The binder in this run, a 92-residue helical minibinder, covered a surface of strands and loops on the urease accessory protein UreE from Hyphomicrobiales. That surface combined a patch of leucine, valine and proline side chains with acidic residues and several arginines.

Target sequence: MPRAVAILRAGQKRTGAIIDTLLLDYDQRRTPGGTLTGLKGTQVEIAIANAGSLATDDCLVFEDGSLIEIVARPEPLLEVRAADVAGMARLAWHLGDRHIPAQLHARRLRVRRDPATERLLNSLADALAAKVLTIEAPFEPEGGAYSGGHDHHHDAHGRHGHDH

Starting binder sequence: GSRDSELVRFLGAKAAEIIILALKNANSDDLRQLTRRFLRRLIERYESADSPEDQAEFYREFFSKLLSSVDFSGFSEEDQKYVREVKEYLEQ

Backbone model:
């Protein structure tokens, strides 16, 4: 079974051929491990110690130099549209306070759909006169202080780079 | 209203499914990159589309461009059947 021996992060120069694509949801990208299967059937064993999370445009590198590209799988999300900037800030604060990963856009935010989060968002949306929609889209949330797995290995940025 | 919100959810799910099929069947870097651009557009959705009607129009335009840009004739019979079913639904 081919083994992934390295991660080539998004933006790094690619020198091998991309032979397949791994379409992974948020949970699979956050804690990658075990055997994964690409869209074309390539089986991949992830054996990279402390690999951290995977992101769209990352590649797994095989021993022969070939690549398998990571793409975020569209998944059920909740999208909340705030009426104004103040509403957006209040929504984002409450989600952050509860350690709920959120993807932020100018006048809307997205979270993964699950029953507990849906109840929370409906409650917050009622208080803020905001609307909640169910959508199908890739989930690529903001990194934060409590998302150590994402920050620990994702890419170099101006912050500490990990929070464990 | 509520009917338009259900349409937006349905179109979003179908867009995702068609993109996944196109990516699965991509036999060249050019087709793979084209399909990846459509996926990025799905993520970034048109910011000025504040109403369900405008969002539905975004998805109709999105589907029209996707279906015209990707050659589905080389896909498996099962995948082609699915693409035809989505296309027929959009034409209702």
């Amino acid at each position: 079974m081919p083994r992934a021996v390295a991660i080539l992060r998004a933006g790094q120069k690619r020198t091998g051929a991309i032979i397949d694509t791994l379409l992974l949801d948020y949970d699979q990208r956050r804690t990658p491990g075990g055997t994964l299967t690409g869209l074309k059937g390539t089986q991949v064993e992830i054996a990279i110690a402390n690999a951290g999370s995977l992101a769209t445009d990352d590649c797994l590198v095989f021993e022969d130099g070939s690549l398998i590209e990571i793409v975020a799988r569209p998944e059920p999300l909740l999208e909340v549209r705030a009426a104004d900037v103040a509403g957006m800030a209040r929504l984002a604060w409450h989600l952050g306070d509860r350690h709920i990963p959120a993807q932020l856009h100018a006048r809307r935010l997205r979270v993964r759909r699950d029953p507990a989060t849906e109840r929370l968002l409906n409650s917050l949306a009622d208080a803020l006169a905001a609307k909640v929609l169910t959508i199908e889209a890739p989930f690529e949330p903001e990194g934060g202080a409590y998302s150590g797995g994402h920050d620990h290995h994702h890419d170099a940025h101006g912050r500490h780079g990990h929070d464990h | 209203g509520s009917r338009d919100s259900e349409l937006v959810r349905f179109l979003g799910a179908k867009a995702a499914e068609i993109i996944i099929l196109a990516l699965k069947n991509a036999n060249s870097d050019d087709l793979r990159q084209l399909t990846r651009r459509f996926l990025r557009r799905l993520i970034e959705r048109y910011e000025s589309a504040d109403s369900p009607e405008d969002q539905a129009e975004f998805y109709r335009e999105f589907f029209s461009k996707l279906l015209s840009s990707v050659d589905f004739s080389g896909f498996s019979e099962e995948d082609q059947k699915y693409v035809r079913e989505v296309k027929e639904y959009l034409e209702q």

All the structures and effects on binding described here were computed, and none was measured. Each trial edited the incumbent, meaning the best design up to that point.

## Trial 1: L23Y+N25Q

L23Y+N25Q came out far behind the starting design in the prediction and was dropped. Binder L23, on helix 1, had rested against target T21, L39 and V71, while binder N25 had no lasting contact. The variant could not be placed reliably on the target. Tyrosine may have been too bulky for that patch, although the two edits were not tested separately.

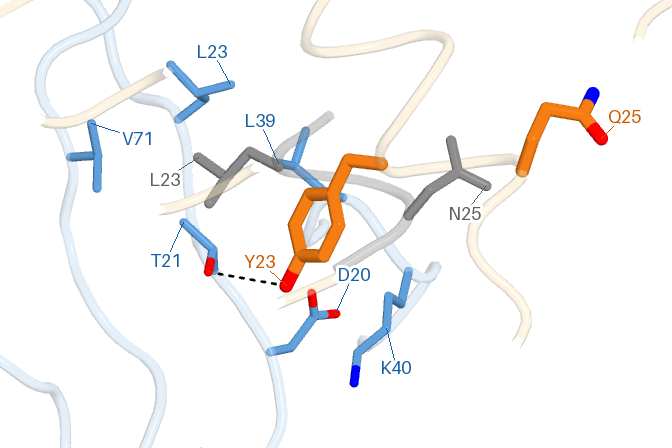
L23Y+N25Q near target T21, L39 and V71, with old side chains in gray, new ones in orange and target residues in blue. Here and below, any dashes link polar atoms that lie close in one sampled model; the text counts only contacts that most of the models share.

## Trial 2: L31Q+A49K

With L31Q+A49K, the binder was predicted to bind more tightly and became the incumbent. Position 31, on helix 2, had no steady contact before or after. In the binder's loop, A49 had grazed target R108, and K49 only grazed target R81. These contacts did not explain the gain.

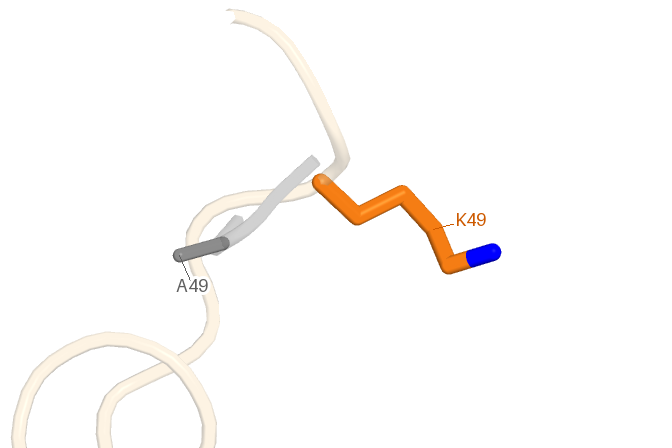
A49K, with the old binder laid onto the new pose and no target residue near enough to draw.

## Trial 3: L39N+D50L

L39N+D50L was predicted to destabilize the complex severely, so the incumbent stayed. Binder L39, on helix 2, had packed against target P74 and P138, and loop residue D50 had formed a salt bridge with target R81. No dependable pose emerged for the variant. Putting a polar amide against the prolines and removing the arginine's charge partner were both plausible causes.

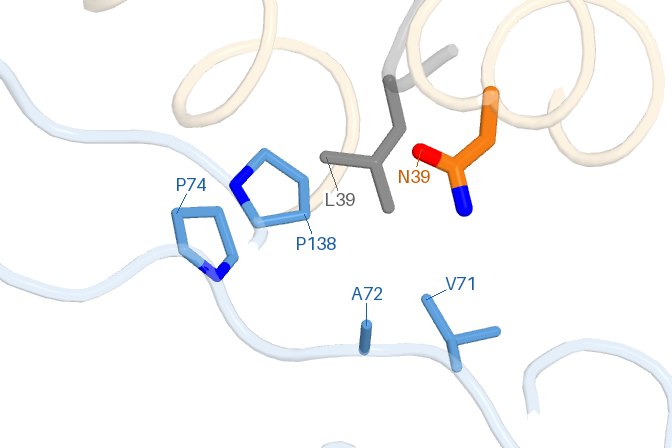
L39N beside target V71, A72, P74 and P138.

## Trial 4: R36K

The single edit R36K came out ahead in the prediction and was kept. On helix 2, the arginine had formed salt bridges with target D57 and E69 and leaned on V71. Lysine preserved both bridges and packed against E69, despite lying near the like charge of target R14. Its shorter side chain and compact charge may have fitted the acidic pair better.

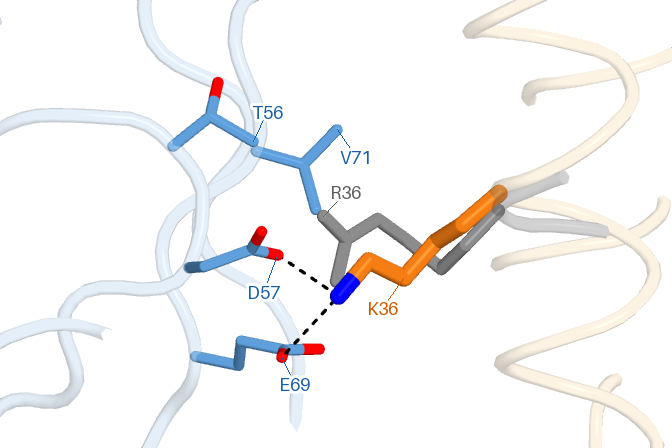
R36K among target T56, D57, E69 and V71.

## Trial 5: A26E+S48R

A26E+S48R left predicted binding about the same and was not adopted. Binder E26 retained the loop's backbone hydrogen bond to target K40 and added packing and a salt bridge with that lysine. Binder position 48 had no stable contact in either form. Exposed ion pairs often gain little over contact with water, which might explain the tie.

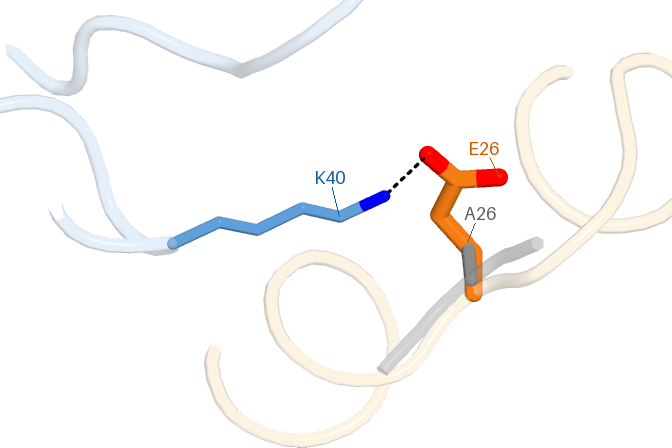
A26E next to target K40.

## Trial 6: G12S+R32E

The G12S+R32E variant was predicted to bind far more weakly and was discarded. Binder G12, on helix 1, had only brushed target E136, whereas R32, on helix 2, had lain against target I18 and paired with E69. The variant's placement was too uncertain to read contacts from. Reversing the charge beside E69 was the likelier cause, though serine could have contributed.

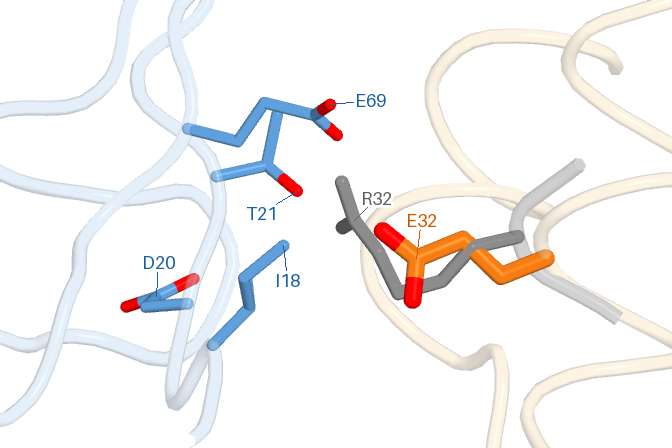
R32E near target I18 and E69, with the variant laid onto the earlier design's pose.

## Trial 7: I43A+Q55R+K81A

Together, I43A+Q55R+K81A were predicted to stabilize the complex, and all three were carried forward. On helix 2, A43 kept isoleucine's backbone hydrogen bond to target R110 and its packing on P138, so a large side chain seemed unnecessary. On helix 3, R55 settled against target L133, which glutamine had hardly reached. Binder position 81, on helix 4, stayed out of steady contact. Arginine's longer reach may have helped, but no edit could be credited alone.

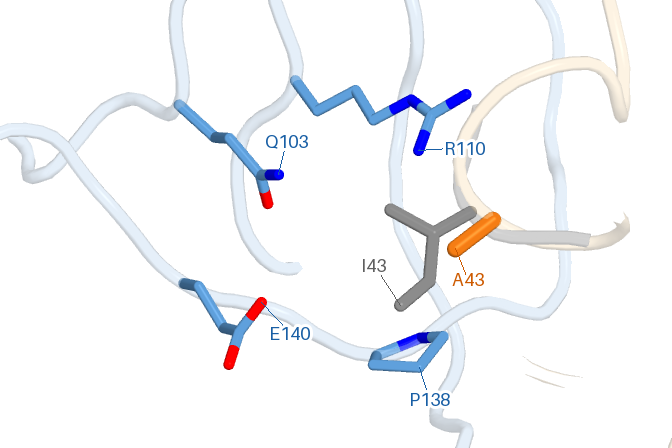
I43A with target Q103, R110, P138 and E140.

## Trial 8: A13K

A13K finished about level with the incumbent in the prediction and was set aside. Alanine on helix 1 had made only glancing contact with target E136. Lysine packed against that glutamate but formed no salt bridge, so the opposite charges apparently added little.

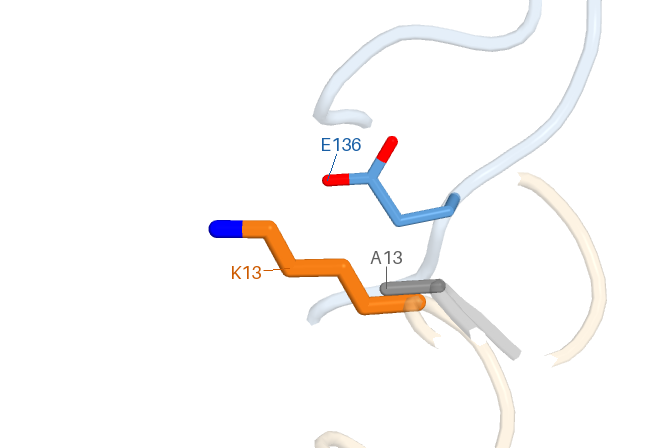
A13K beside target E136.

## Trial 9: E47P+K65D

Predicted binding hardly moved with E47P+K65D, and the incumbent remained. Loop residue E47 had skimmed target R108, while P47 made a backbone hydrogen bond to it. Position 65, on helix 3, had no regular partner either way. Elsewhere, binder R9 gained a salt bridge with target E136 and binder A13 packed on the same residue, without evident net benefit.

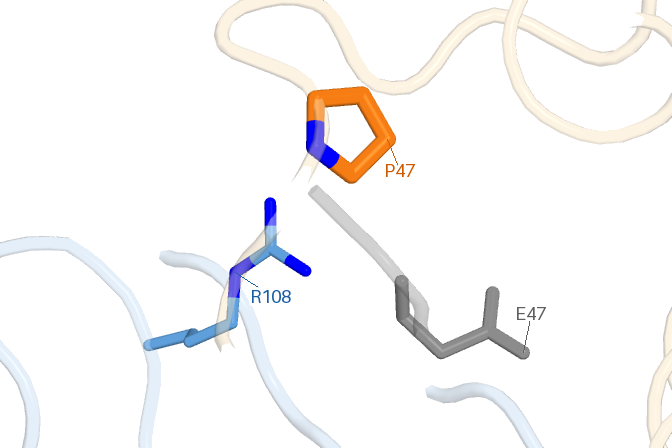
E47P near target R108, with the old binder laid onto the new pose.

## Trial 10: A13R

A13R was predicted to bind about as well as the incumbent and was not kept. Like lysine, arginine turned a faint touch on target E136 into packing. Binder E47 also gained a salt bridge with target R108, while binder R45 approached the like charge of target R110. The two substitutions suggested that position 13 tolerated a long basic side chain without profiting from it.

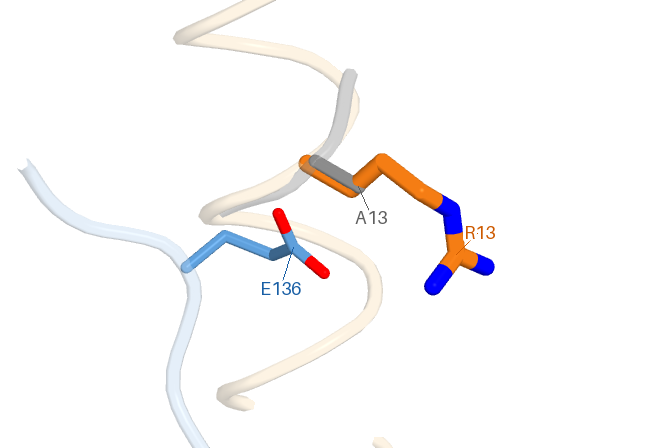
A13R beside target E136.

## Trial 11: E47P+S48Q

E47P+S48Q made no appreciable difference to the prediction, leaving the incumbent in place. Binder position 47 traded a marginal contact with target R108 for one with R81, and position 48 lost its own light touch on R81. Neither loop side chain appeared to contribute much at this stage.

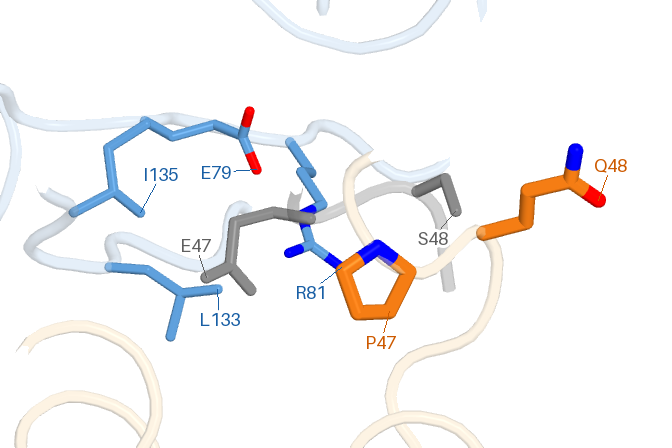
E47P+S48Q near target E79, R81, L133 and I135.

## Trial 12: A16V+S48Q

A16V+S48Q came out ahead in the prediction and became the incumbent. On helix 1, valine packed against target P74 as alanine had, while binder L39 lost its contact with that proline. Position 48 shifted from brushing target R81 to brushing R107. Nearby, binder Y46 gained a backbone hydrogen bond to target R81, and binder R45 bonded to the backbone of target E136, though close to the positive R110.

Valine may have covered the proline ring more fully. S48Q had brought no gain alongside E47P, but neither edit was tried alone, and the loop's new bonds could also have mattered.

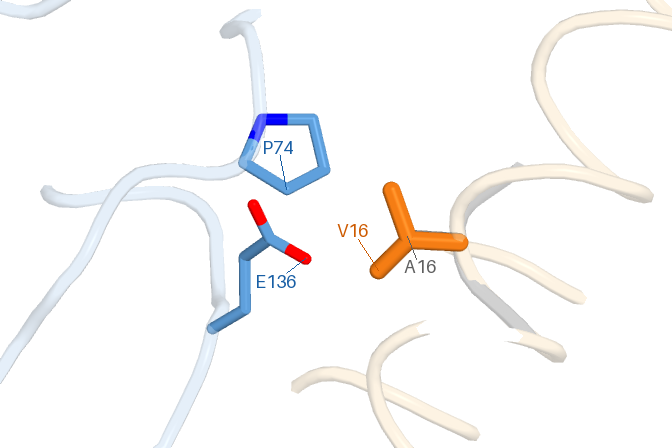
A16V with target P74 and E136.

## Trial 13: A13K+E47P

A13K+E47P was predicted to bind more weakly and was rejected. Binder position 13 only grazed target E136 before and after. Binder E47, however, had by now acquired packing and a salt bridge with target R108. Proline lost both, keeping just the backbone hydrogen bond to target R81. The recent hydrogen bonds of binder R45 and Y46 also vanished, although Y46 gained packing on target I135. Both edits had appeared in neutral variants earlier, so proline probably became costly once the loop was more closely engaged.

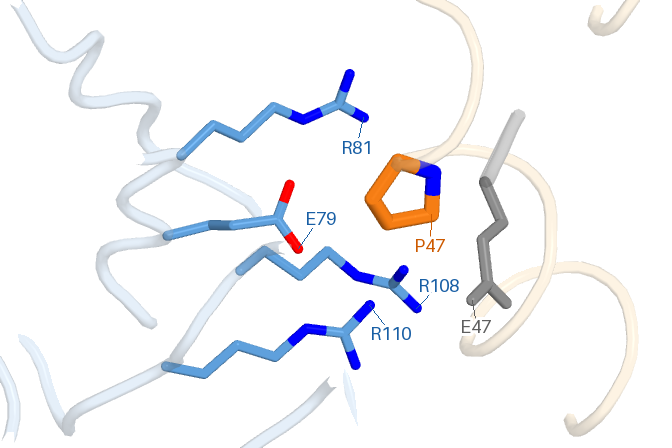
E47P near target R81, R108 and R110, with the old binder laid onto the new pose.

## Trial 14: R9E

On its own, R9E was predicted to destabilize the complex, and the incumbent stood. Both side chains packed from helix 1 onto target T134. Farther away, binder E44, R45 and Y46 lost hydrogen bonds to target R108, E136 and R81, respectively. New contacts from binder Y46 to target R108 and binder E47 to target H105 apparently did not compensate. Repulsion between the new glutamate and target E136 may have shifted the binder.

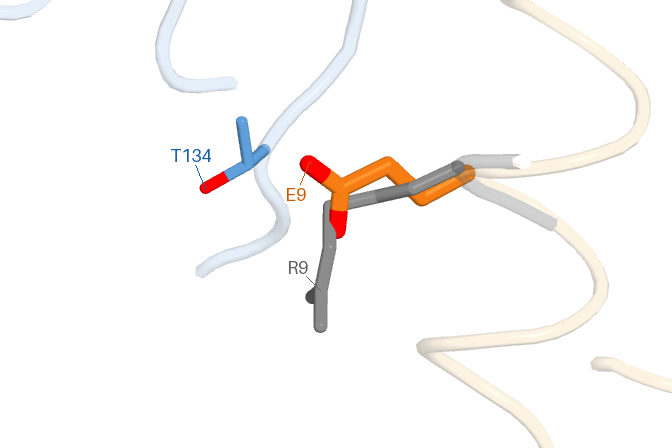
R9E against target T134.

## Trial 15: G12M+L66F

G12M+L66F fell behind in the prediction and was dropped. Binder G12 had no steady contact, whereas methionine reached target I135 and E136. Meanwhile, target R81 lost its hydrogen bond with binder Y46 and its packing with binder D50. Position 66, on helix 3, remained off the interface. Methionine may have wedged the chains apart locally, or phenylalanine may have disturbed the binder's own packing.

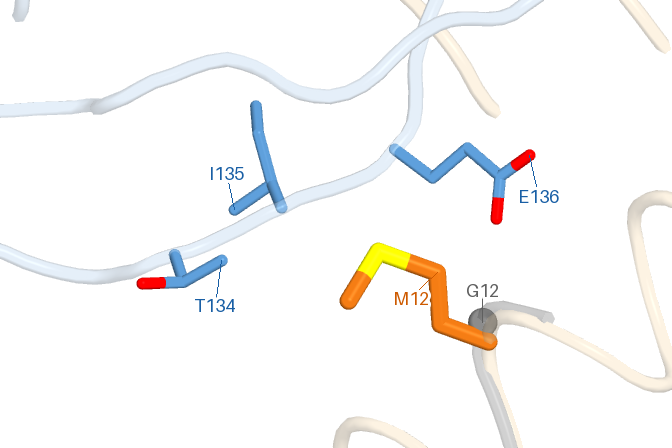
G12M beside target T134, I135 and E136.

## Trial 16: K65D

K65D left the predicted stability of the complex essentially unchanged and was not retained. Neither side chain made lasting contact with the target, which fitted the indifference to a charge reversal. Binder R45 gained a backbone hydrogen bond to target R108, to no clear effect.

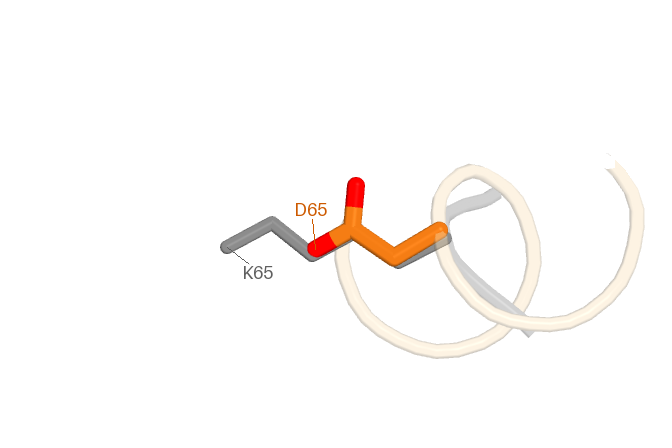
K65D, with no target residue near enough to draw.

## The best design and what the target favored

The design from trial 12 was the best overall and came out far ahead of the start in the prediction, with a confidently modelled interface. It carried A16V+L31Q+R36K+I43A+S48Q+A49K+Q55R+K81A.

Final binder sequence: GSRDSELVRFLGAKAVEIIILALKNANSDDQRQLTKRFLRRLAERYEQKDSPEDRAEFYREFFSKLLSSVDFSGFSEEDQAYVREVKEYLEQ

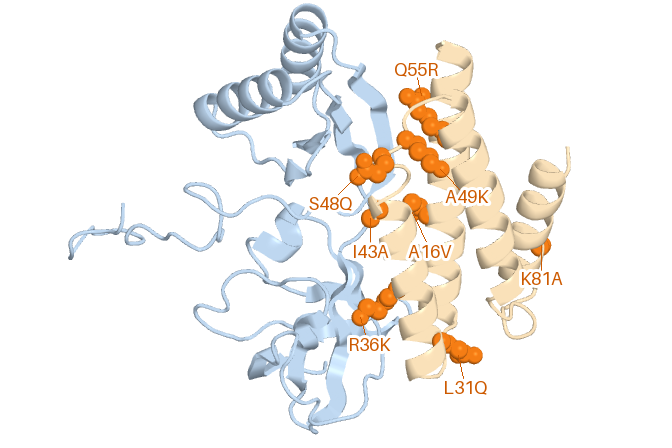
The final complex, with the target in pale blue, the binder in pale orange and side chains that differ from the start as orange spheres.

The predictions favored small to medium aliphatic side chains over the target's nonpolar patch: binder V16 on target P74, I20 on target L23, L23 on target L39 and V71, and binder L39 and A43 on target P138. At the acidic site they favored positive charge, with binder R32 on target E69 and binder K36 on D57 and E69. Lysine over arginine at 36 was the only gain traced to a single edit.

The target's arginines were met by acids, with binder D29, E47 and D50 pairing with R14, R108 and R81, respectively. Backbone hydrogen bonds from binder residues 43, 44, 46 and 47 held target R110, R108 and R81, and those from 24 and 26 held target K40. Binder R9 and R55 lay against target T134 and L133.

The predictions argued against glutamate at binder position 9. With less certainty, because the edits came in pairs, they also disfavored tyrosine at 23, glutamate at 32, asparagine at 39, leucine at 50, methionine at 12 and proline at 47 once the loop was engaged. Extra charged contacts at 13 or 26 brought no predicted advantage.